Nanobody changes against a Delftia nitrile hydratase beta subunit domain-containing protein

Target sequence: MPAMPIDPTHPKHTVHQRVVAGFAGHWKAHGDKYPQRFRLPPEELYHLDHVMHKGEHPGTMWGVPLDADPNTRGEMIAIDGTVVSIAPADPAPAA

Starting nanobody binder, numbered sequentially: QVQLQESGGGLVQAGGSLRLSCAASGSGGIIDPMGWYRQAPGKQREFVAISKGSNYRYAGSVKGRFTISRDNAKNTVYLQMNSLEPEDTAVYYCNVLVELEFYWGQGTQVTVSA

Here is the predicted structure of the unmutated complex.
Amino acid sequence: MPAMPIDPTHPKHTVHQRVVAGFAGHWKAHGDKYPQRFRLPPEELYHLDHVMHKGEHPGTMWGVPLDADPNTRGEMIAIDGTVVSIAPADPAPAA
Amino acid sequence: QVQLQESGGGLVQAGGSLRLSCAASGSGGIIDPMGWYRQAPGKQREFVAISKGSNYRYAGSVKGRFTISRDNAKNTVYLQMNSLEPEDTAVYYCNVLVELEFYWGQGTQVTVSA
């Protein structure tokens, strides 16, 4: 047992992995092609751009735009226009 | 353990060409995707190009001038840079994704003089 539980659904702890998993899923589904864009809550986009990547990839990842959208929990717009959720998992029920 | 080694940087006059290489080691198989970023002094690191399988993507500022390619037998990605401009001056970094984690090389300096 870890010394304290890690909440894997916390947006700041998962945003990088969710976006990368979106790319991986899209490559698998679409013959190694790239999605049109991602839409992320502004707090998550800021965290990804400035904390995890230290401003190194502002507003894009591998040339794919990462747009701020306060009305989403996380979305990938596939090459065919399909909206794919990349929202964090729902929080675990209170213990 | 994945290790990346960039090479091929140097000084070139505007209009010239360079070819960068990045060799990856420490993987049991083909590494895919592989790509390139660059960082100019005082600026943020920016995307240049990426290869996923035979699918290539480029930043708009380099499209038509730069070409990414790869040799899977050597786990090596290349960046052919033509029609270089002073604005292309930067440290160029190789970037790969293995098991959902990014790996970066140490960088190779490209300097384009007017």

Every complex described here is a computed model, so the binding outcomes are predictions rather than measurements.

1. In the starting binder, the first template, CDR3 residue Leu97 rests against target Val20, Trp27 and Trp62, and Leu100 against target Val20. What does p.Leu97Phe/p.Leu100Ile do? Result: The mutant is predicted to bind more weakly. Phe97 loses target Trp27 and Ile100 has no stable partner, suggesting that shape matters here as well as hydrophobicity.

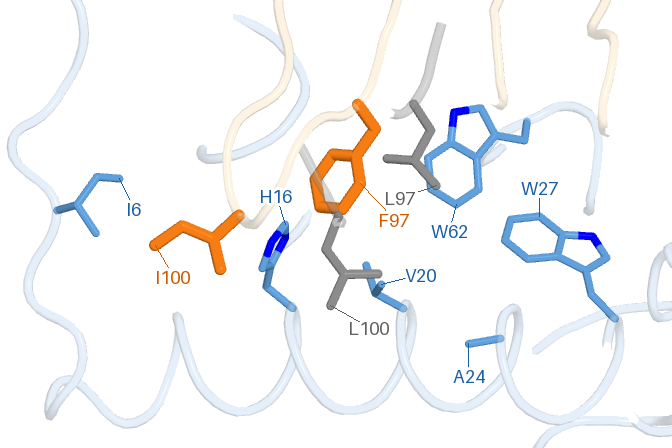
Binder p.Leu97Phe/p.Leu100Ile, with old side chains gray, new ones orange, and target residues including Val20, Trp27 and Trp62 blue. Here and below, any dashes link polar atoms that lie close in one sampled model; the text goes by what most predictions agree on, which may be fewer bonds.

2. Binder Ile50 in CDR2 touches target Tyr34 and Trp62, while Phe102 in CDR3 touches target His16, Val20, Met61 and Trp62. How does p.Ile50Val/p.Phe102Glu fare? Result: It is predicted to bind more tightly and becomes the template. Val50 keeps both partners, and Glu102 hydrogen-bonds to target His16 while still touching Trp62. That polar pairing may outweigh the lost packing, although neither change is tested alone.

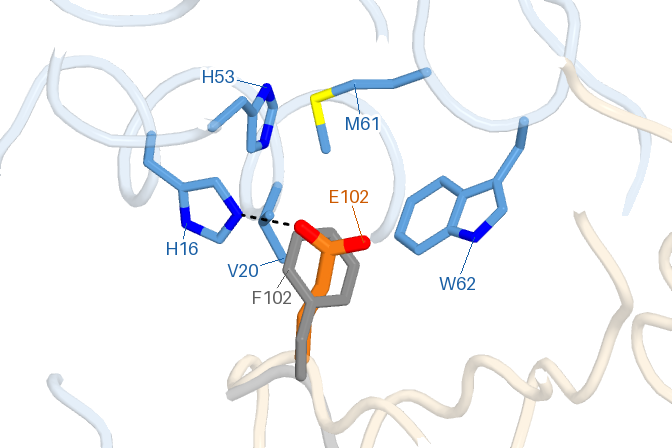
Binder p.Phe102Glu with target His16, Val20, Met61 and Trp62.

3. Binder Arg57 in CDR2 lies against target Tyr34 and hydrogen-bonds to the target backbone at Trp62 and Gly63; Leu100 touches target Val20. What follows from p.Arg57Pro/p.Leu100Val? Result: The changes are predicted to weaken binding. The binder shifts, Pro57 keeps only target Tyr34, and Val100 meets target Ile6 instead. Proline cannot donate arginine's hydrogen bonds, which may contribute.

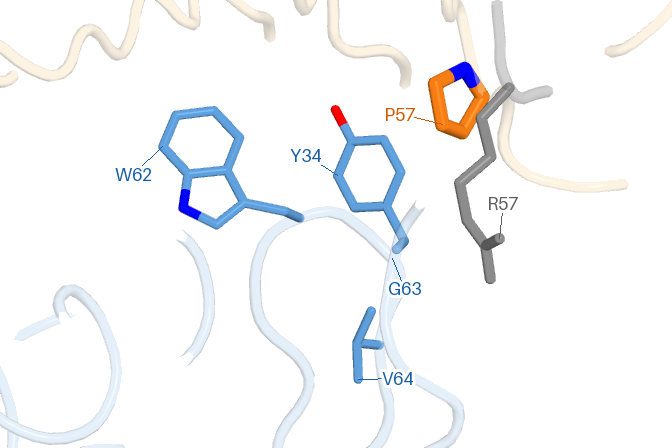
Binder p.Arg57Pro with target Tyr34, Trp62 and Gly63.

4. What happens with p.Gly53Leu/p.Glu102Val, given that CDR2 residue Gly53 grazes target Asp32 and Glu102 bonds to target His16? Result: This mutant is predicted to bind more weakly. The binder repositions, and Leu53 adds no real contact. Val102 still touches target His16 and Trp62 but lacks the hydrogen bond, a plausible cost.

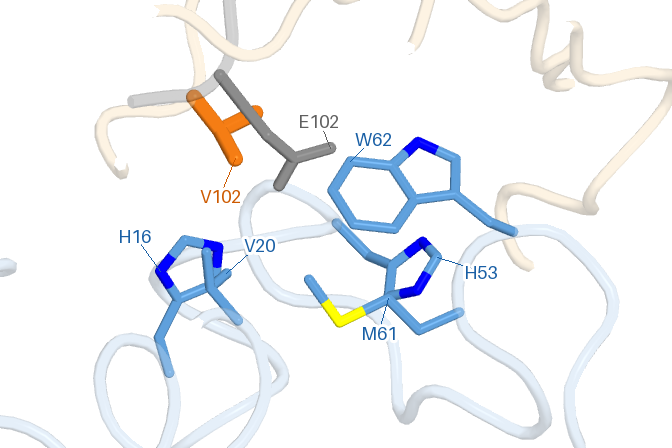
Binder p.Glu102Val with target His16 and Trp62.

5. Binder Lys52 in CDR2 forms a salt bridge with target Asp32 and contacts target Trp27 and Tyr34. Arg57 bonds to the target backbone, and Glu101 in CDR3 brushes target Gln17. What does p.Lys52Thr/p.Arg57Phe/p.Glu101Asp do? Result: It is predicted to weaken binding greatly. The binder cannot be placed reliably, so its new contacts are unknown, though removing the salt-bridging lysine is one possible cause.

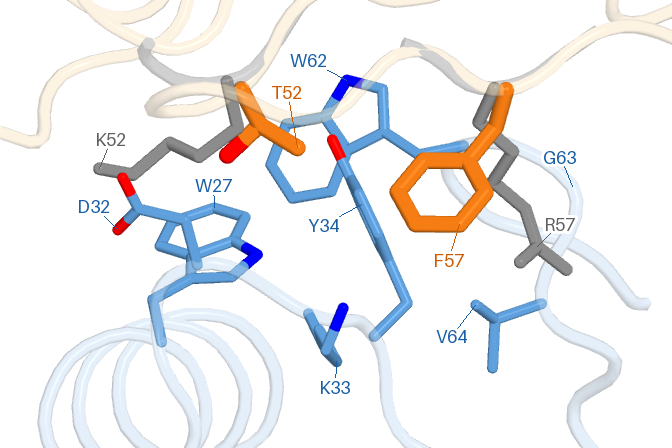
Binder p.Lys52Thr/p.Arg57Phe, overlaid on the template's pose, with target Asp32, Tyr34 and Trp62.

6. Binder Pro33 in CDR1 sits against target Trp27 and Trp62, Gly53 skims target Asp32, and Glu102 bonds to target His16. How does p.Pro33Glu/p.Gly53Ala/p.Glu102Leu compare? Result: It is predicted to bind far more weakly. Glu33 gains a hydrogen bond to target Tyr34, but Leu102 cannot bond to target His16, and binder Asn95 loses its bond to target Trp62. Placing a charge against the tryptophans may also be costly.

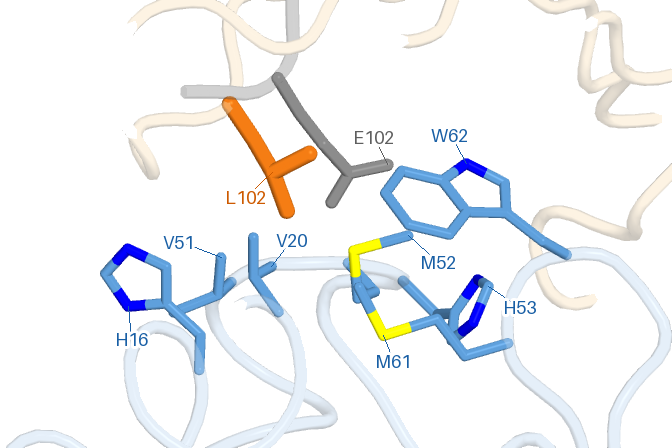
Binder p.Glu102Leu with target His16, Met52 and Trp62.

7. With Lys52 paired to target Asp32 and Arg57 bonded to the backbone of target Trp62 and Gly63, what comes of p.Lys52Ile/p.Arg57Lys? Result: The pair is predicted to weaken binding sharply. No dependable model of the contacts emerges. Keeping a positive charge at binder position 57 is apparently not enough when Lys52 is also replaced.

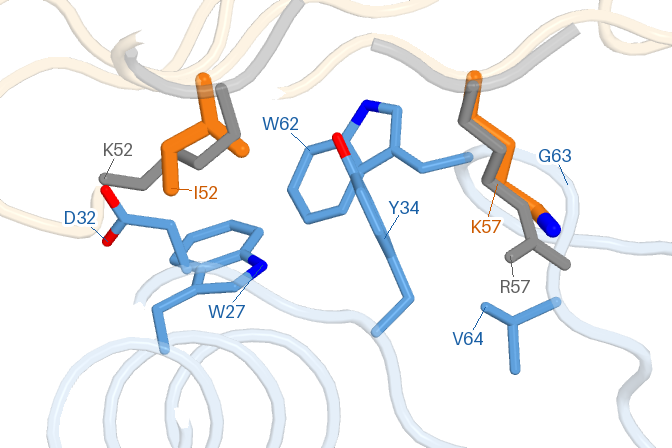
Binder p.Lys52Ile/p.Arg57Lys with target Trp27, Asp32, Tyr34 and Trp62.

8. Binder Asn55 in CDR2 hydrogen-bonds to the backbone of target Asp32, as Arg57 does at target Trp62 and Gly63. What is the effect of p.Asn55Val/p.Arg57Val? Result: The mutant is predicted to bind much more weakly. Val55 touches target Asp32, Lys33 and Tyr34, and Val57 touches that tyrosine too. This nonpolar packing seems unable to repay the loss of hydrogen bonds at both sites.

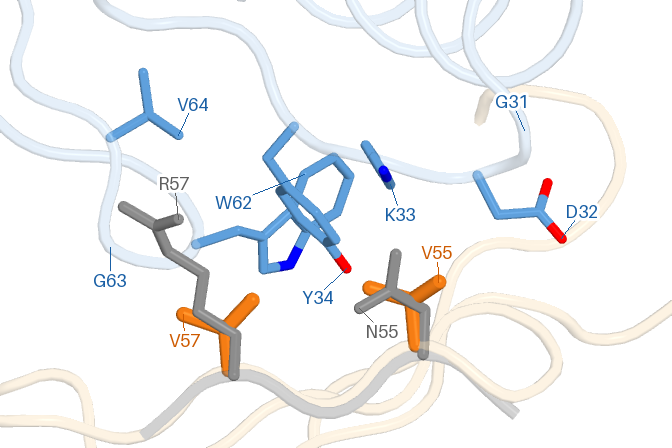
Binder p.Asn55Val/p.Arg57Val with target Asp32, Lys33, Tyr34 and Gly63.

9. How does p.Arg57Leu/p.Leu97Ile fare, where Arg57 bonds to the target backbone and Leu97 contacts target Val20, Trp27 and Trp62? Result: It is predicted to weaken binding greatly. Leu57 retains only target Tyr34, and binder Glu102 leaves target Trp62. Ile97 loses target Trp27, as Phe97 did, so leucine may fit best there, but the two changes cannot be separated.

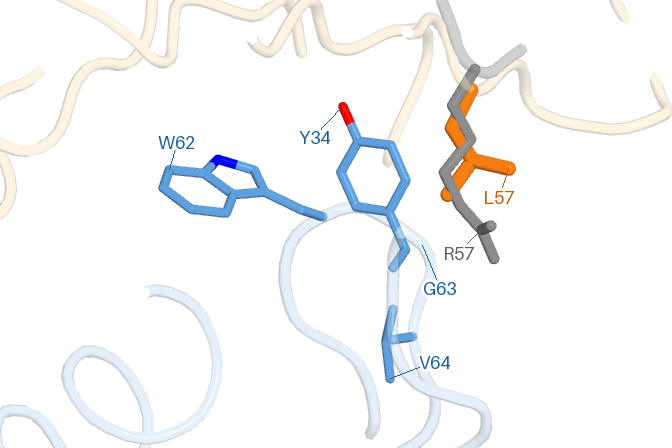
Binder p.Arg57Leu with target Tyr34, Trp62 and Gly63.

10. Lys52 holds its salt bridge to target Asp32, and Leu100 rests on target Val20. What does p.Lys52Tyr/p.Leu100Glu do? Result: This mutant is predicted to bind far more weakly. The binder settles differently, with Tyr52 against target Val20 and Ala24, and Glu100 against target Thr14. Losing the charge pair may release CDR2, while glutamate is probably a poor partner for valine.

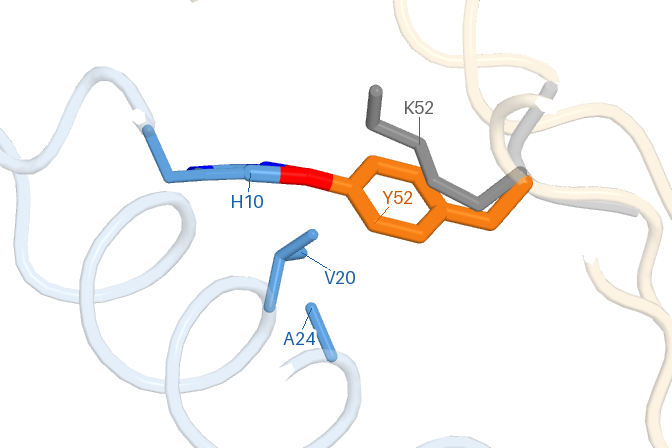
Binder p.Lys52Tyr, with the template overlaid on the new pose, and target His10, Val20 and Ala24.

11. Pro33 contacts target Trp27 and Trp62, and Asn55 bonds to the backbone of target Asp32. What follows from p.Pro33Leu/p.Asn55Thr? Result: The changes are predicted to strengthen binding, and the mutant becomes the template. Both new residues keep the old partners, while binder Asp32 comes near the like-charged target Asp32. The contacts do not explain the gain, though leucine may fit the tryptophans more snugly.

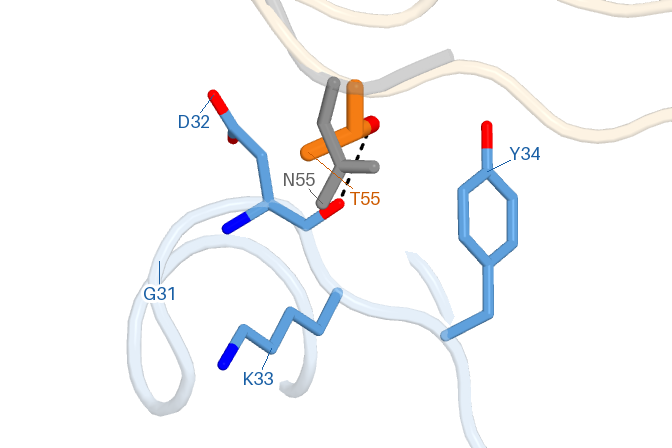
Binder p.Asn55Thr with target Gly31, Asp32, Lys33 and Tyr34.

12. Gly53 grazes target Asp32, Arg57 bonds to the target backbone, and Leu100 touches target Val20. How does p.Gly53Asn/p.Arg57Leu/p.Leu100Met compare? Result: Predicted binding is about the same, and the template stays. Asn53 hydrogen-bonds to target Asp32, Met100 also reaches target Ala21, and binder Lys52 and Thr55 gain backbone hydrogen bonds with target Tyr34. These gains may offset losses that include arginine's bonds.

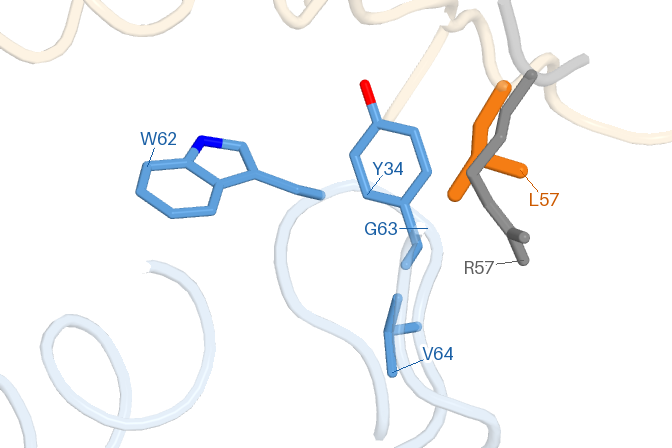
Binder p.Arg57Leu with target Tyr34, Trp62, Gly63 and Val64.

13. Binder Tyr56 in CDR2 has no lasting target contact, Arg57 bonds to the target backbone, and Leu100 meets target Val20. What comes of p.Tyr56Pro/p.Arg57Leu/p.Leu100Met? Result: The mutant is predicted to bind more tightly and becomes the template. Pro56 brushes target Tyr34, Leu57 contacts target Tyr34 and Gly63, and Met100 covers target Val20 and Ala21. The backbone bonds with target Tyr34 appear again. Comparison with mutant 12 hints that proline helps, perhaps by stiffening CDR2, although the two also differ at position 53.

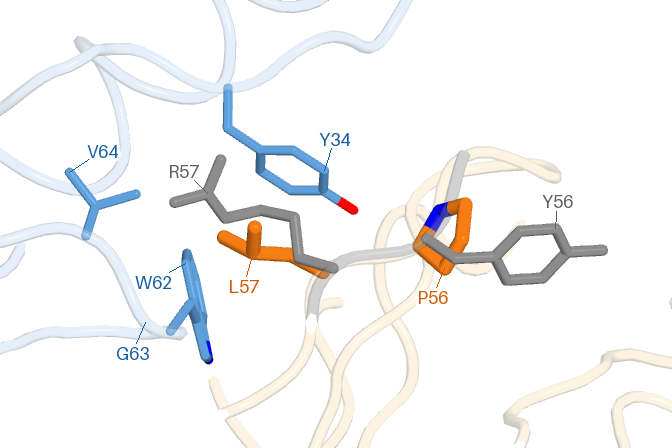
Binder p.Tyr56Pro/p.Arg57Leu with target Tyr34, Trp62 and Gly63.

14. Met100 lies on target Val20 and Ala21, and Glu102 now hydrogen-bonds to both target His16 and Trp62. What does p.Met100Tyr/p.Glu102Leu do? Result: It is predicted to weaken binding greatly. Tyr100 keeps the same partners, while Leu102 leaves target His16 and lies against target Met52, Met61 and Trp62. Losing glutamate's hydrogen bonds is a likely factor, consistent with mutants 4 and 6.

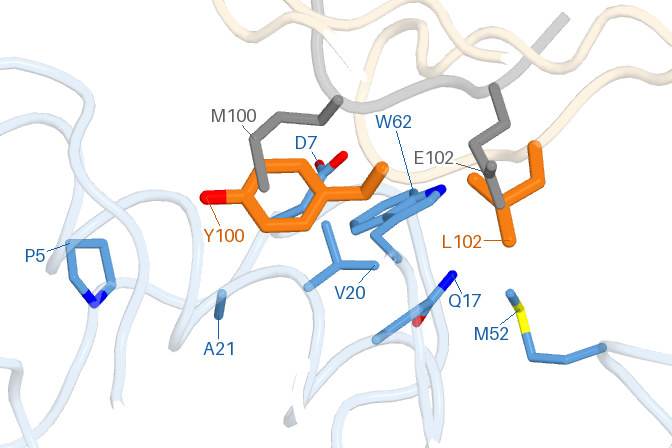
Binder p.Met100Tyr/p.Glu102Leu with target Val20, Ala21, Met52 and Trp62.

15. Binder Gly29 in CDR1 and Tyr58 in CDR2 lack stable target contacts, and Gly53 skims target Asp32. How does p.Gly29Ser/p.Gly53Asn/p.Tyr58Glu fare? Result: It is predicted to bind about as tightly, so the template is kept. Ser29 and Glu58 find no steady partner. Asn53 bonds to target Asp32, but binder Lys52 loses its packing against target Tyr34, possibly cancelling any benefit.

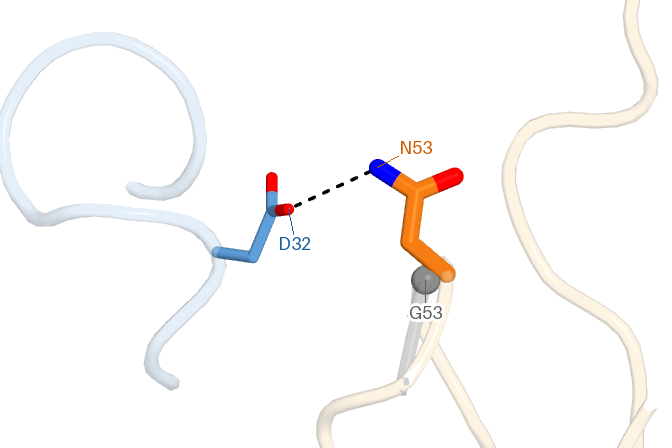
Binder p.Gly53Asn with target Asp32.

16. Thr55 contacts target Asp32 and Tyr34, Leu57 target Tyr34 and Gly63, and Met100 target Val20 and Ala21. What happens when p.Thr55Asn/p.Leu57Arg/p.Met100Leu restores their starting residues? Result: Predicted binding is essentially unchanged, and the template stays. Asn55 bonds to the target backbone at Gly31 and Asp32, and Arg57 does so at Gly63. Leu100 loses target Ala21, and binder Glu102 loses its bond to target Trp62. Since Leu33 and Pro56 remain, they may underlie the gains of mutants 11 and 13.

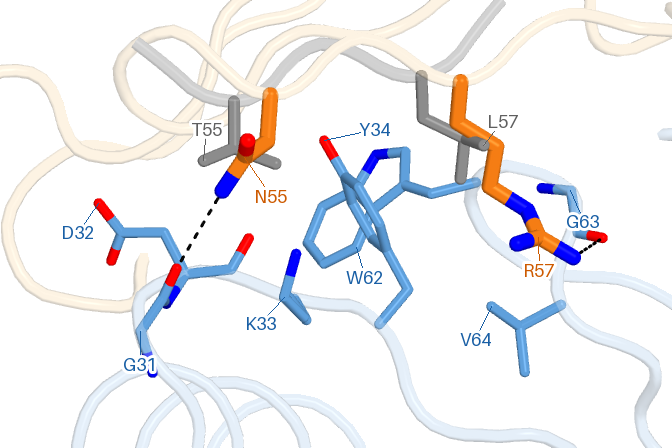
Binder p.Thr55Asn/p.Leu57Arg with target Gly31, Asp32, Tyr34 and Gly63.

The best design is mutant 13, which is predicted to bind far more tightly than the starting nanobody. It carries p.Pro33Leu/p.Ile50Val/p.Asn55Thr/p.Tyr56Pro/p.Arg57Leu/p.Leu100Met/p.Phe102Glu.

Final sequence: QVQLQESGGGLVQAGGSLRLSCAASGSGGIIDLMGWYRQAPGKQREFVAVSKGSTPLYAGSVKGRFTISRDNAKNTVYLQMNSLEPEDTAVYYCNVLVEMEEYWGQGTQVTVSA

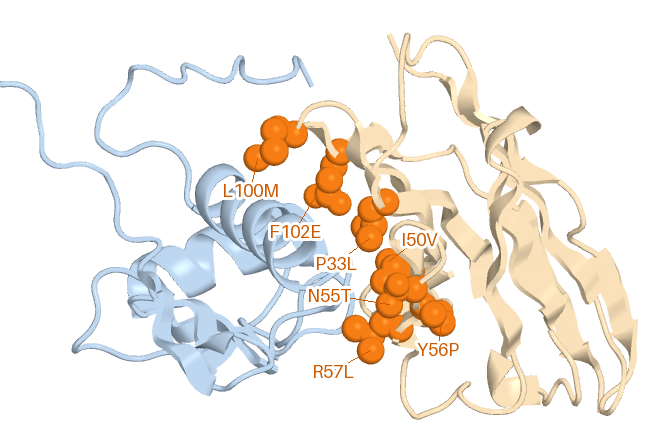
The final complex, with the target pale blue, the binder pale orange, and side chains that differ from the start as orange spheres.

The predictions favor a binder that covers target Trp27, Tyr34 and Trp62 with well-fitted hydrophobic side chains: Leu33, Phe47, Val50 and Leu97. Binder Tyr37 and Asn95 add hydrogen bonds to target Trp62, and methionine or leucine at binder position 100 suits target Val20. Around this core they favor Lys52, salt-bridged to target Asp32, and Glu102, hydrogen-bonded to target His16 and Trp62. With Leu33 and Pro56 present, the binder does about equally well with Thr55, Leu57 and Met100 or with Asn55, Arg57 and Leu100.

The predictions disfavor replacing binder Lys52, making position 102 nonpolar, exchanging Leu97 for phenylalanine or isoleucine, and removing the side-chain hydrogen bonds at positions 55 and 57 together. Glutamate at binder position 33 or 100 also appears only in much poorer designs. Because every mutant combines changes, each preference for a single position remains an inference.